# Editing a minibinder against UPF0102 protein UB51_13115

Target, UPF0102 protein UB51_13115 from Paenibacillus: MNGQMHNNTRKQKGAAAEEAAALHLIAEGYHILDRNWRCRSGELDIVACKDDVIVIVEVRSRTGNTTQFGTPAESVNARKMSQVRKTAEVYLYYKQIETQTIRFDVMAVNLNKELTVLKMEHILDAF

Starting binder: QLKKYKKKGKEYWEYYKEIARVFEKKRKGEKLSKKEEKLYKRMKRLFGPNADKIIKTLEKALKAQ

The predicted pose of the binder on its target:
Amino acid sequence: MNGQMHNNTRKQKGAAAEEAAALHLIAEGYHILDRNWRCRSGELDIVACKDDVIVIVEVRSRTGNTTQFGTPAESVNARKMSQVRKTAEVYLYYKQIETQTIRFDVMAVNLNKELTVLKMEHILDAF
Amino acid sequence: QLKKYKKKGKEYWEYYKEIARVFEKKRKGEKLSKKEEKLYKRMKRLFGPNADKIIKTLEKALKAQ
Repeated sequence: MNGQMHNNTRKQKGAAAEEAAALHLIAEGYHILDRNWRCRSGELDIVACKDDVIVIVEVRSRTGNTTQFGTPAESVNARKMSQVRKTAEVYLYYKQIETQTIRFDVMAVNLNKELTVLKMEHILDAF
Repeated sequence: QLKKYKKKGKEYWEYYKEIARVFEKKRKGEKLSKKEEKLYKRMKRLFGPNADKIIKTLEKALKAQ
């Protein structure tokens, strides 16, 4: 029962990574439509748009000094990809957004132990 | 046209504009409220020495929208 301190640290890491990702996206010219949108099918971390393209951004984070590209934090497995795609379809239906162009990106965020961003990689068309 | 999408995300946009405004006040030497100071410190912690550069870019992007 004593996993609460670990859960709080993971929540803080996730929140920091997501905030950094959202700010980074805005600096890249995206408009944020929603964050942490949930339905029965799953969860969307960030829903954004740019140039008439709806972009679903999955935020992946890790702690430490590694800068190795291609780590598990930068990869989204096939089951997660399928879940996010299905959830995005539900999102568009409920929001009555009729765009036909949807893109799925990954934002990989490396944080130090103080939750300061060390590196961010925006991987377009990740899945 | 993105008008519908941008209208929907307006409250997120106002939050990010507040961040940009707080950094502008800090650059000008203006006094920050307690709420503004907390926001400033949180962004400085999040981005470290790059915070001012990142928020300047964010401000420019927000004005272009």

Every structure and outcome here is a computed prediction, not a measurement.

## Binder helices 2 and 4

Q: Before I order Y16W, is it predicted to hurt binding?

A: Yes, predicted binding suffers badly, and the starting design remains the incumbent. Binder Y16, on helix 2, rests against target L23 and I26 and hydrogen-bonds to target R35. Tryptophan keeps the nonpolar contacts and even reaches target I32, but loses the bond. A bulkier ring with no hydroxyl seems a poor match for this partly polar site.

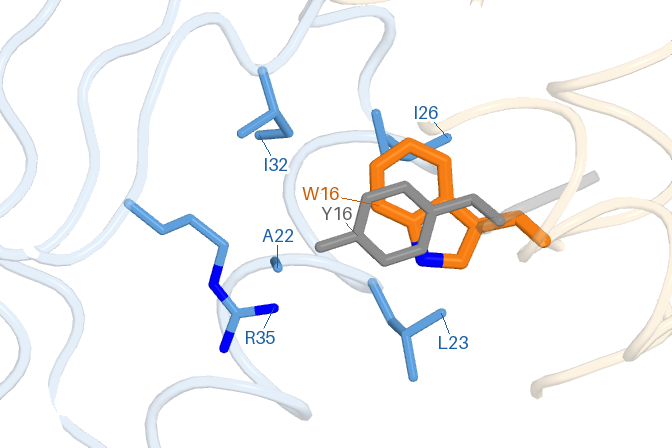
Y16W near target L23, I26, I32 and R35, with the old side chain gray, the new one orange and the target's residues blue. These views use one predicted model apiece and draw its polar contacts as dashes; a bond that most other predictions lack is treated as absent in the text.

Q: Does predicted binding rise after T57K?

A: Yes, it rises, and T57K joins the incumbent. On helix 4, lysine keeps threonine's contact with target A27 and adds a salt bridge to target E28, a plausible source of the gain. Elsewhere, binder K8 no longer sits close to the like charge of target K95, which may also help.

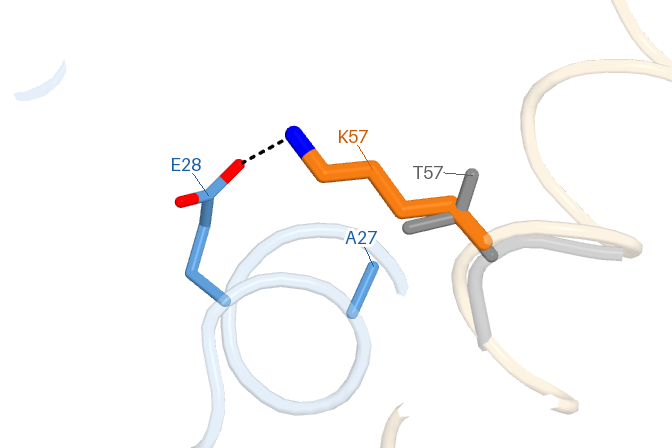
T57K beside target A27 and E28.

Q: What is the predicted verdict on L58K: tighter, looser or the same?

A: Much looser, so the edit is dropped. Binder L58, also on helix 4, lies against target L23 and I26, whereas lysine touches only target A27. Binder M43 loses contact with target L23 too. The likely problem is a charged group where the target offers a hydrophobic patch.

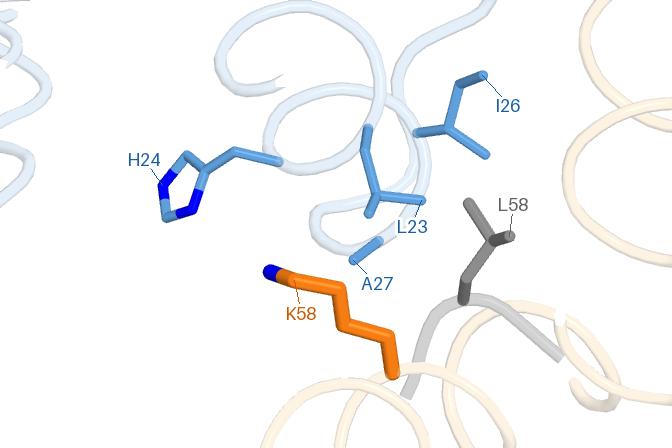
L58K with target L23, H24, I26 and A27.

Q: Should I expect I19Q to hurt binding?

A: Yes, predicted binding suffers greatly, and the incumbent stands. Binder I19, on helix 2, only grazes target L23, while glutamine gains a hydrogen bond to target E19. These contacts do not explain so large a loss. Isoleucine may help hold the binder's own helices together, a job that suits a polar amide less well.

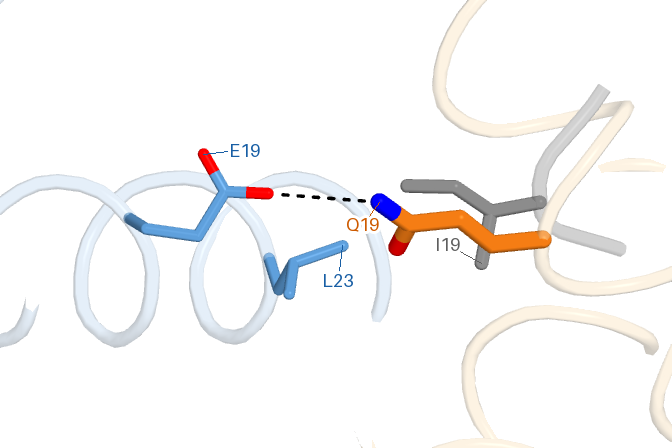
I19Q near target E19 and L23.

Q: Does modelled binding rise with Y16E?

A: No, it stays flat, and tyrosine is kept. Glutamate still lies against target L23 and I26 but lacks the hydrogen bond to target R35, so that bond is not indispensable. A negative charge near the arginine may compensate, although no salt bridge appears.

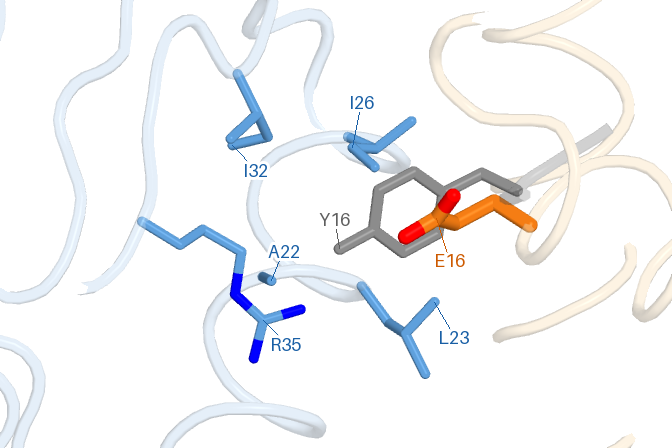
Y16E among target A22, L23, I26, I32 and R35.

## Binder helix 1 and its flanking loops

Q: Is binding predicted to be tighter, looser or the same with L2Y?

A: About the same, so leucine stays. Binder L2, on helix 1, leans on target D52, which tyrosine only brushes. Weakening this contact has no clear cost, suggesting that it contributes little.

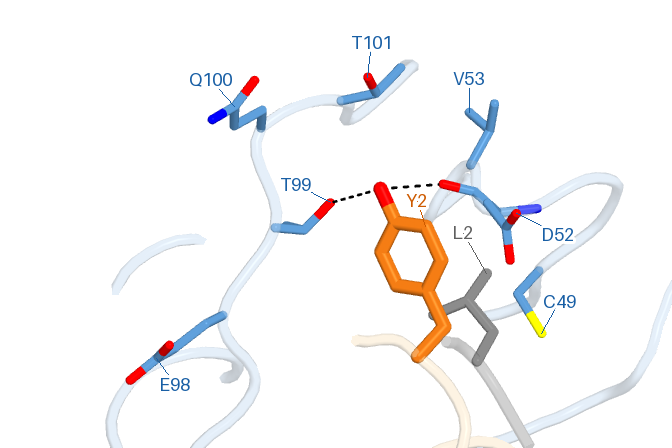
L2Y with nearby target residues, including C49, D52, V53 and Q100.

Q: Before Q1L goes on the order sheet, is it expected to harm binding?

A: No, the prediction is essentially neutral, and the edit is not kept. Glutamine and leucine alike merely skim target D52. At the tip of the binder chain, a hydrophobic side chain apparently finds little to bury itself against.

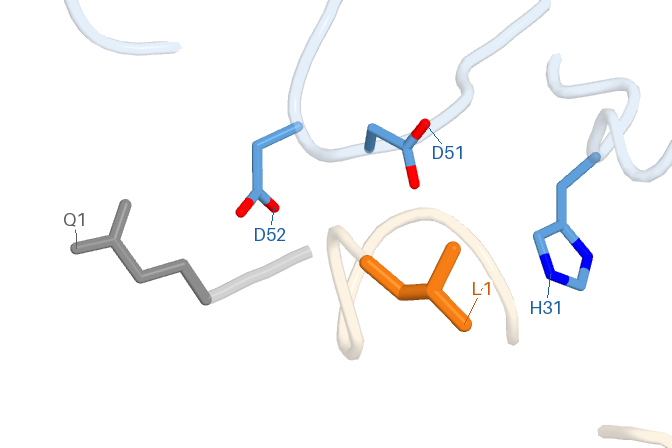
Q1L near target H31, D51 and D52, with the old binder laid onto the new pose.

Q: Does computed binding go up after K8L?

A: Yes, it goes up, and the incumbent becomes K8L/T57K. In the loop after helix 1, lysine hydrogen-bonds to the backbone of target K95. Leucine instead nestles against target L33, K95 and I97, and its backbone bonds to target H31. Hydrogen bonds also form from binder L2, Y5 and K6 to target D52, E98 and H31, respectively. A nonpolar side chain probably suits these largely hydrocarbon neighbours better, and it removes a positive charge from beside a target lysine.

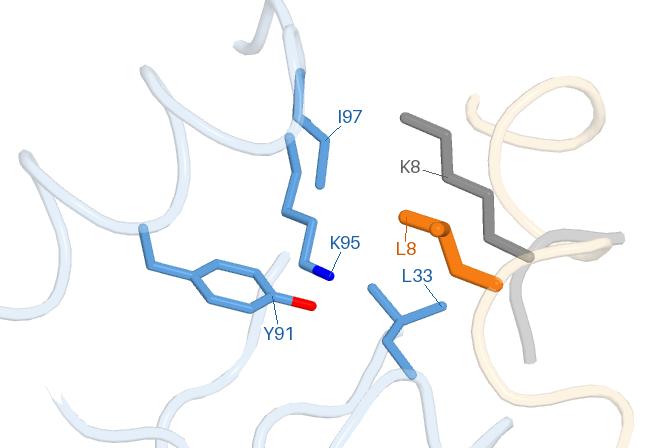
K8L with target L33, Y91, K95 and I97.

## Binder helices 1 to 3

Q: What is the call on R42K: tighter, looser or unchanged predicted binding?

A: Essentially unchanged, and arginine stays. In this round, both residues make only glancing contact with target E19 from helix 3. The edit preserves the positive charge near that glutamate, which may be why it matters so little.

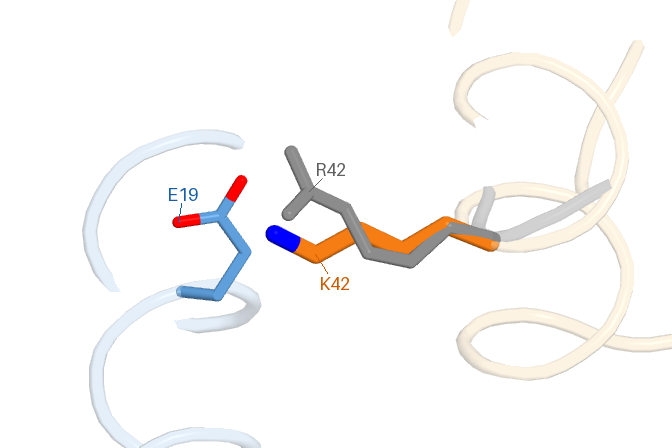
R42K beside target E19.

Q: Would F47Y be expected to hurt binding?

A: Yes, predicted binding suffers, so phenylalanine remains. Binder F47, on helix 3, sits against target A20, L23 and V117. Tyrosine keeps these contacts and adds a hydrogen bond to the backbone of target A20. That bond may not repay the cost of taking a hydroxyl out of water and into a nonpolar pocket.

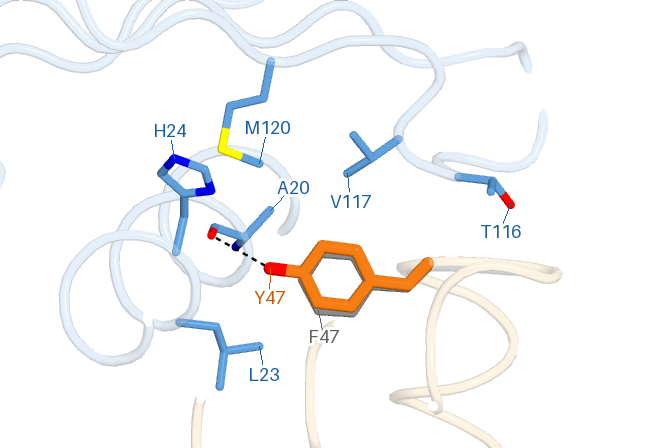
F47Y with surrounding target residues, including A20, L23 and V117.

Q: Does L2D raise predicted binding?

A: No, it stays level, and the incumbent is unchanged. Binder L2 now touches target D52, V53 and I54, and its backbone bonds to target D52. Aspartate makes no lasting contact. Binder Y5 meanwhile picks up target C49, I54 and Q100, perhaps making up the difference.

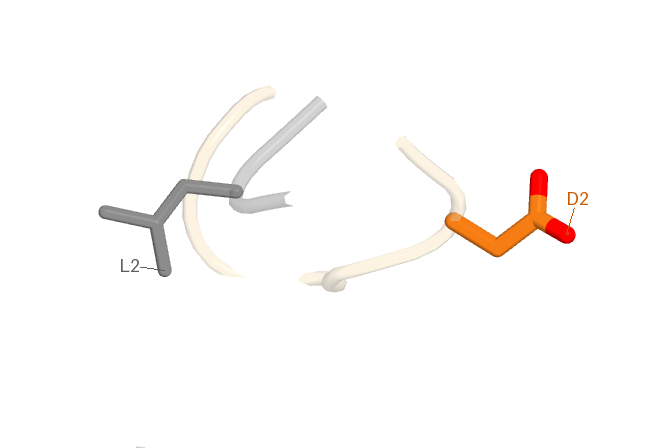
L2D, with the old binder laid onto the new pose and no target residue close enough to draw.

Q: Does Y16R make modelled binding tighter, looser or no different?

A: Far looser, and the edit is discarded. Arginine holds on to target I26 but gives up tyrosine's contact with target L23 and its bond to target R35. Repulsion between the two arginines may add to the cost of the lost packing.

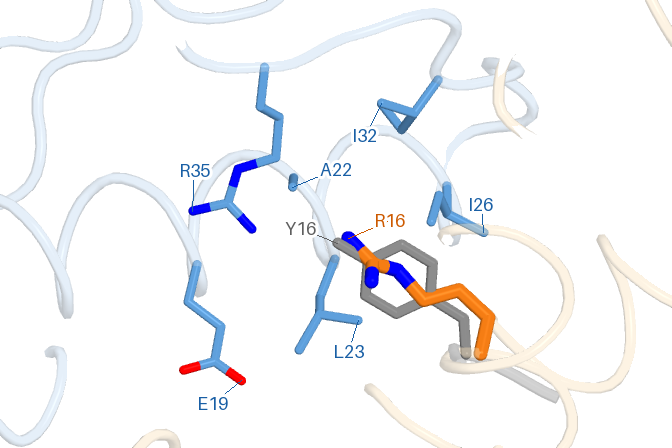
Y16R with neighbouring target residues, including E19, L23, I26 and R35.

Q: If I order L2R, should I expect weaker binding?

A: No, it is predicted to be roughly neutral, and leucine is retained. Arginine loses leucine's hold on target D52, V53 and I54 and finds no stable partner, while binder Y5 gains contact with target I54. With aromatic, acidic and basic replacements all tolerated, binder position 2 appears to matter little.

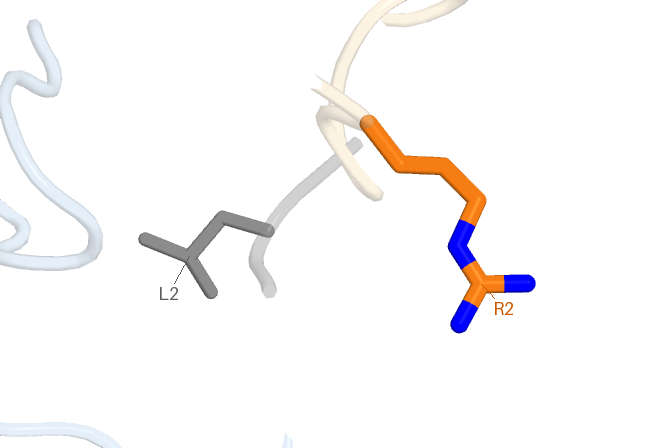
L2R, with the old binder overlaid on the new pose and no target residue near enough to show.

Q: Is binding predicted to rise after Y16L?

A: No, it falls steeply, so tyrosine stays. Leucine touches target I26 but loses target L23 and the hydrogen bond to target R35. Taken together, the edits here suggest a need both to cover the hydrophobic patch and to offer an oxygen-bearing group near the target's arginine. Tyrosine and glutamate can do both, whereas tryptophan, arginine and leucine cannot.

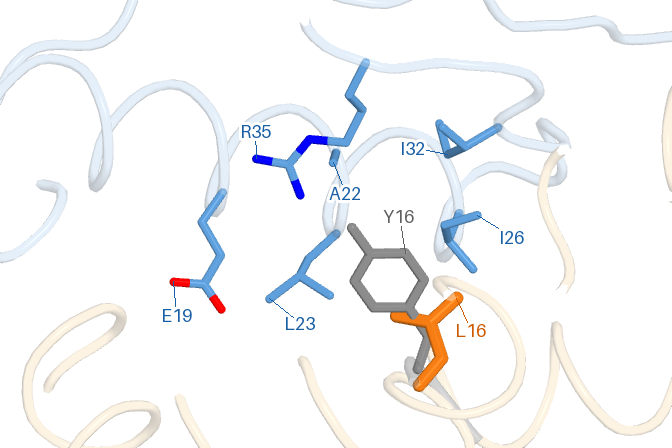
Y16L among target E19, A22, L23, I26, I32 and R35.

## Binder helices 2 to 4 and the adjoining loop

Q: What is the computed verdict on Q65M: tighter, looser or the same?

A: Much the same, and glutamine remains. At the binder's C-terminus, methionine trades a hydrogen bond to the backbone of target Y30 for packing against target G29, Y30 and H31. The backbone of binder K6 also loses its bond to target H31. Gains and losses may simply cancel.

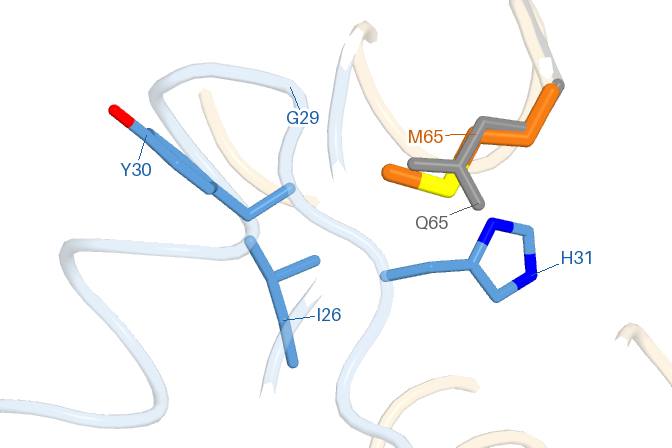
Q65M near target I26, G29, Y30 and H31.

Q: Is Y15N predicted to cost any binding?

A: No, it is essentially neutral, and the incumbent holds. Binder Y15, on helix 2, hydrogen-bonds to target E19, while the shorter asparagine has no consistent contact with the target. Exposed hydrogen bonds often add little because water can replace them, and that may be the case here.

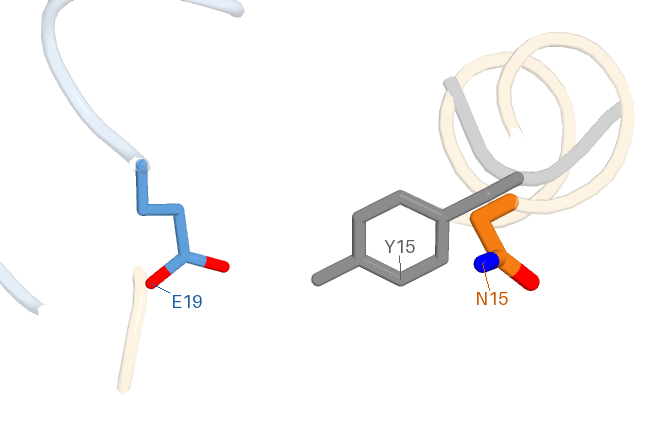
Y15N beside target E19.

Q: Does predicted binding increase with L46V?

A: No, it drops sharply, and leucine is kept. Binder L46, on helix 3, fits against target A16, E19, A20 and V117. Valine preserves the backbone-to-backbone hydrogen bond with target V117 but loses the packing, and binder F47 also loses touch with that residue. Valine is probably too short to fill this pocket.

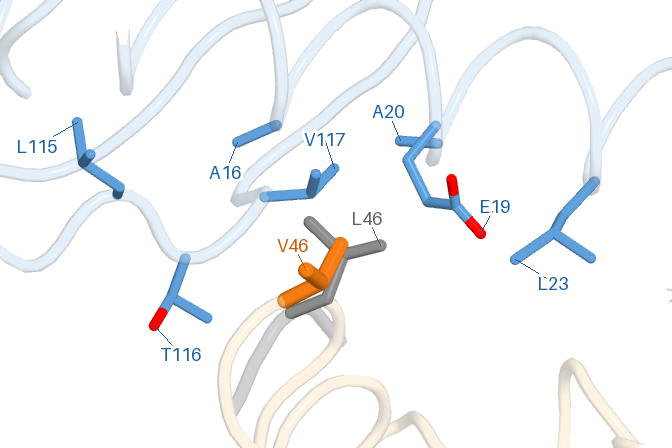
L46V with surrounding target residues, including A16, E19, A20 and V117.

Q: Is modelled binding tighter, looser or the same after L58V?

A: Tighter, and L58V enters the incumbent. Valine touches target L23, I26 and A27, just as leucine does by this round, so its own contacts do not explain the gain. Binder A61 now reaches target I26, and binder Y12 reaches target L33. A smaller side chain that is still nonpolar may let helix 4 settle closer.

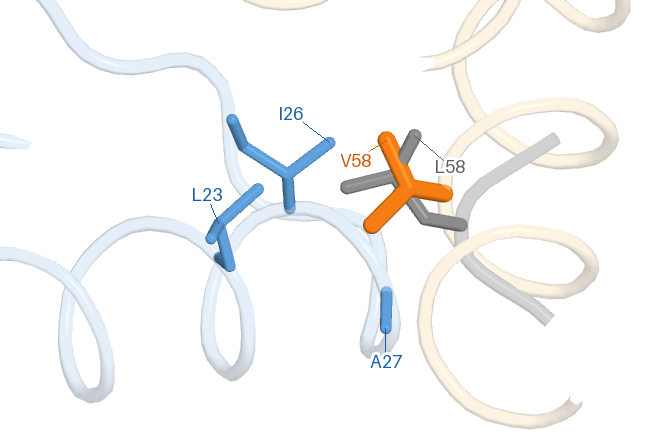
L58V with target L23, I26 and A27.

## The whole interface

The best design is K8L/T57K/L58V. It has a confidently modelled interface and is predicted to bind far better than the starting binder.

Final binder: QLKKYKKLGKEYWEYYKEIARVFEKKRKGEKLSKKEEKLYKRMKRLFGPNADKIIKKVEKALKAQ

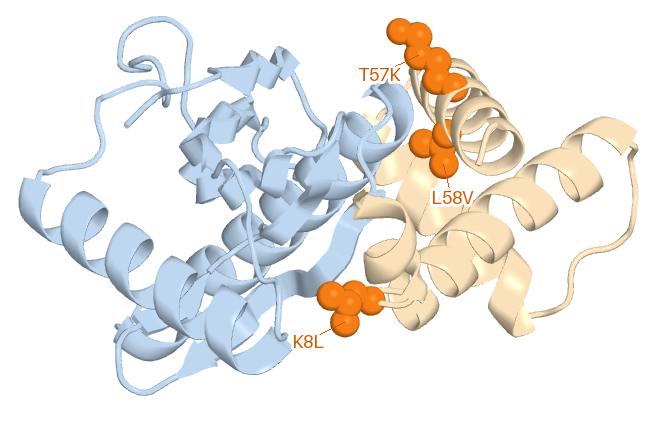
The whole final complex, with the target pale blue, the binder pale orange and the side chains changed by K8L/T57K/L58V as orange spheres.

The predictions favor close nonpolar packing on target A20, L23, I26, A27 and V117. On the binder, that means leucine rather than valine at 46, phenylalanine rather than tyrosine at 47, and a compact hydrophobic residue at 58, where valine does best of those tried. Binder position 16, between this patch and target R35, favors tyrosine and tolerates glutamate.

Around that core, the predictions favor leucine at binder position 8, against target L33, and lysine at 57, near target E28, although the salt bridge does not persist in the final model. Binder positions 1, 2, 15, 42 and 65 are indifferent to the replacements tried.

They argue against lysine at binder position 58, glutamine in place of isoleucine at 19, and tryptophan, arginine or leucine at 16. As I19Q and F47Y suggest, a new hydrogen bond can be a poor trade for making a nonpolar position more polar.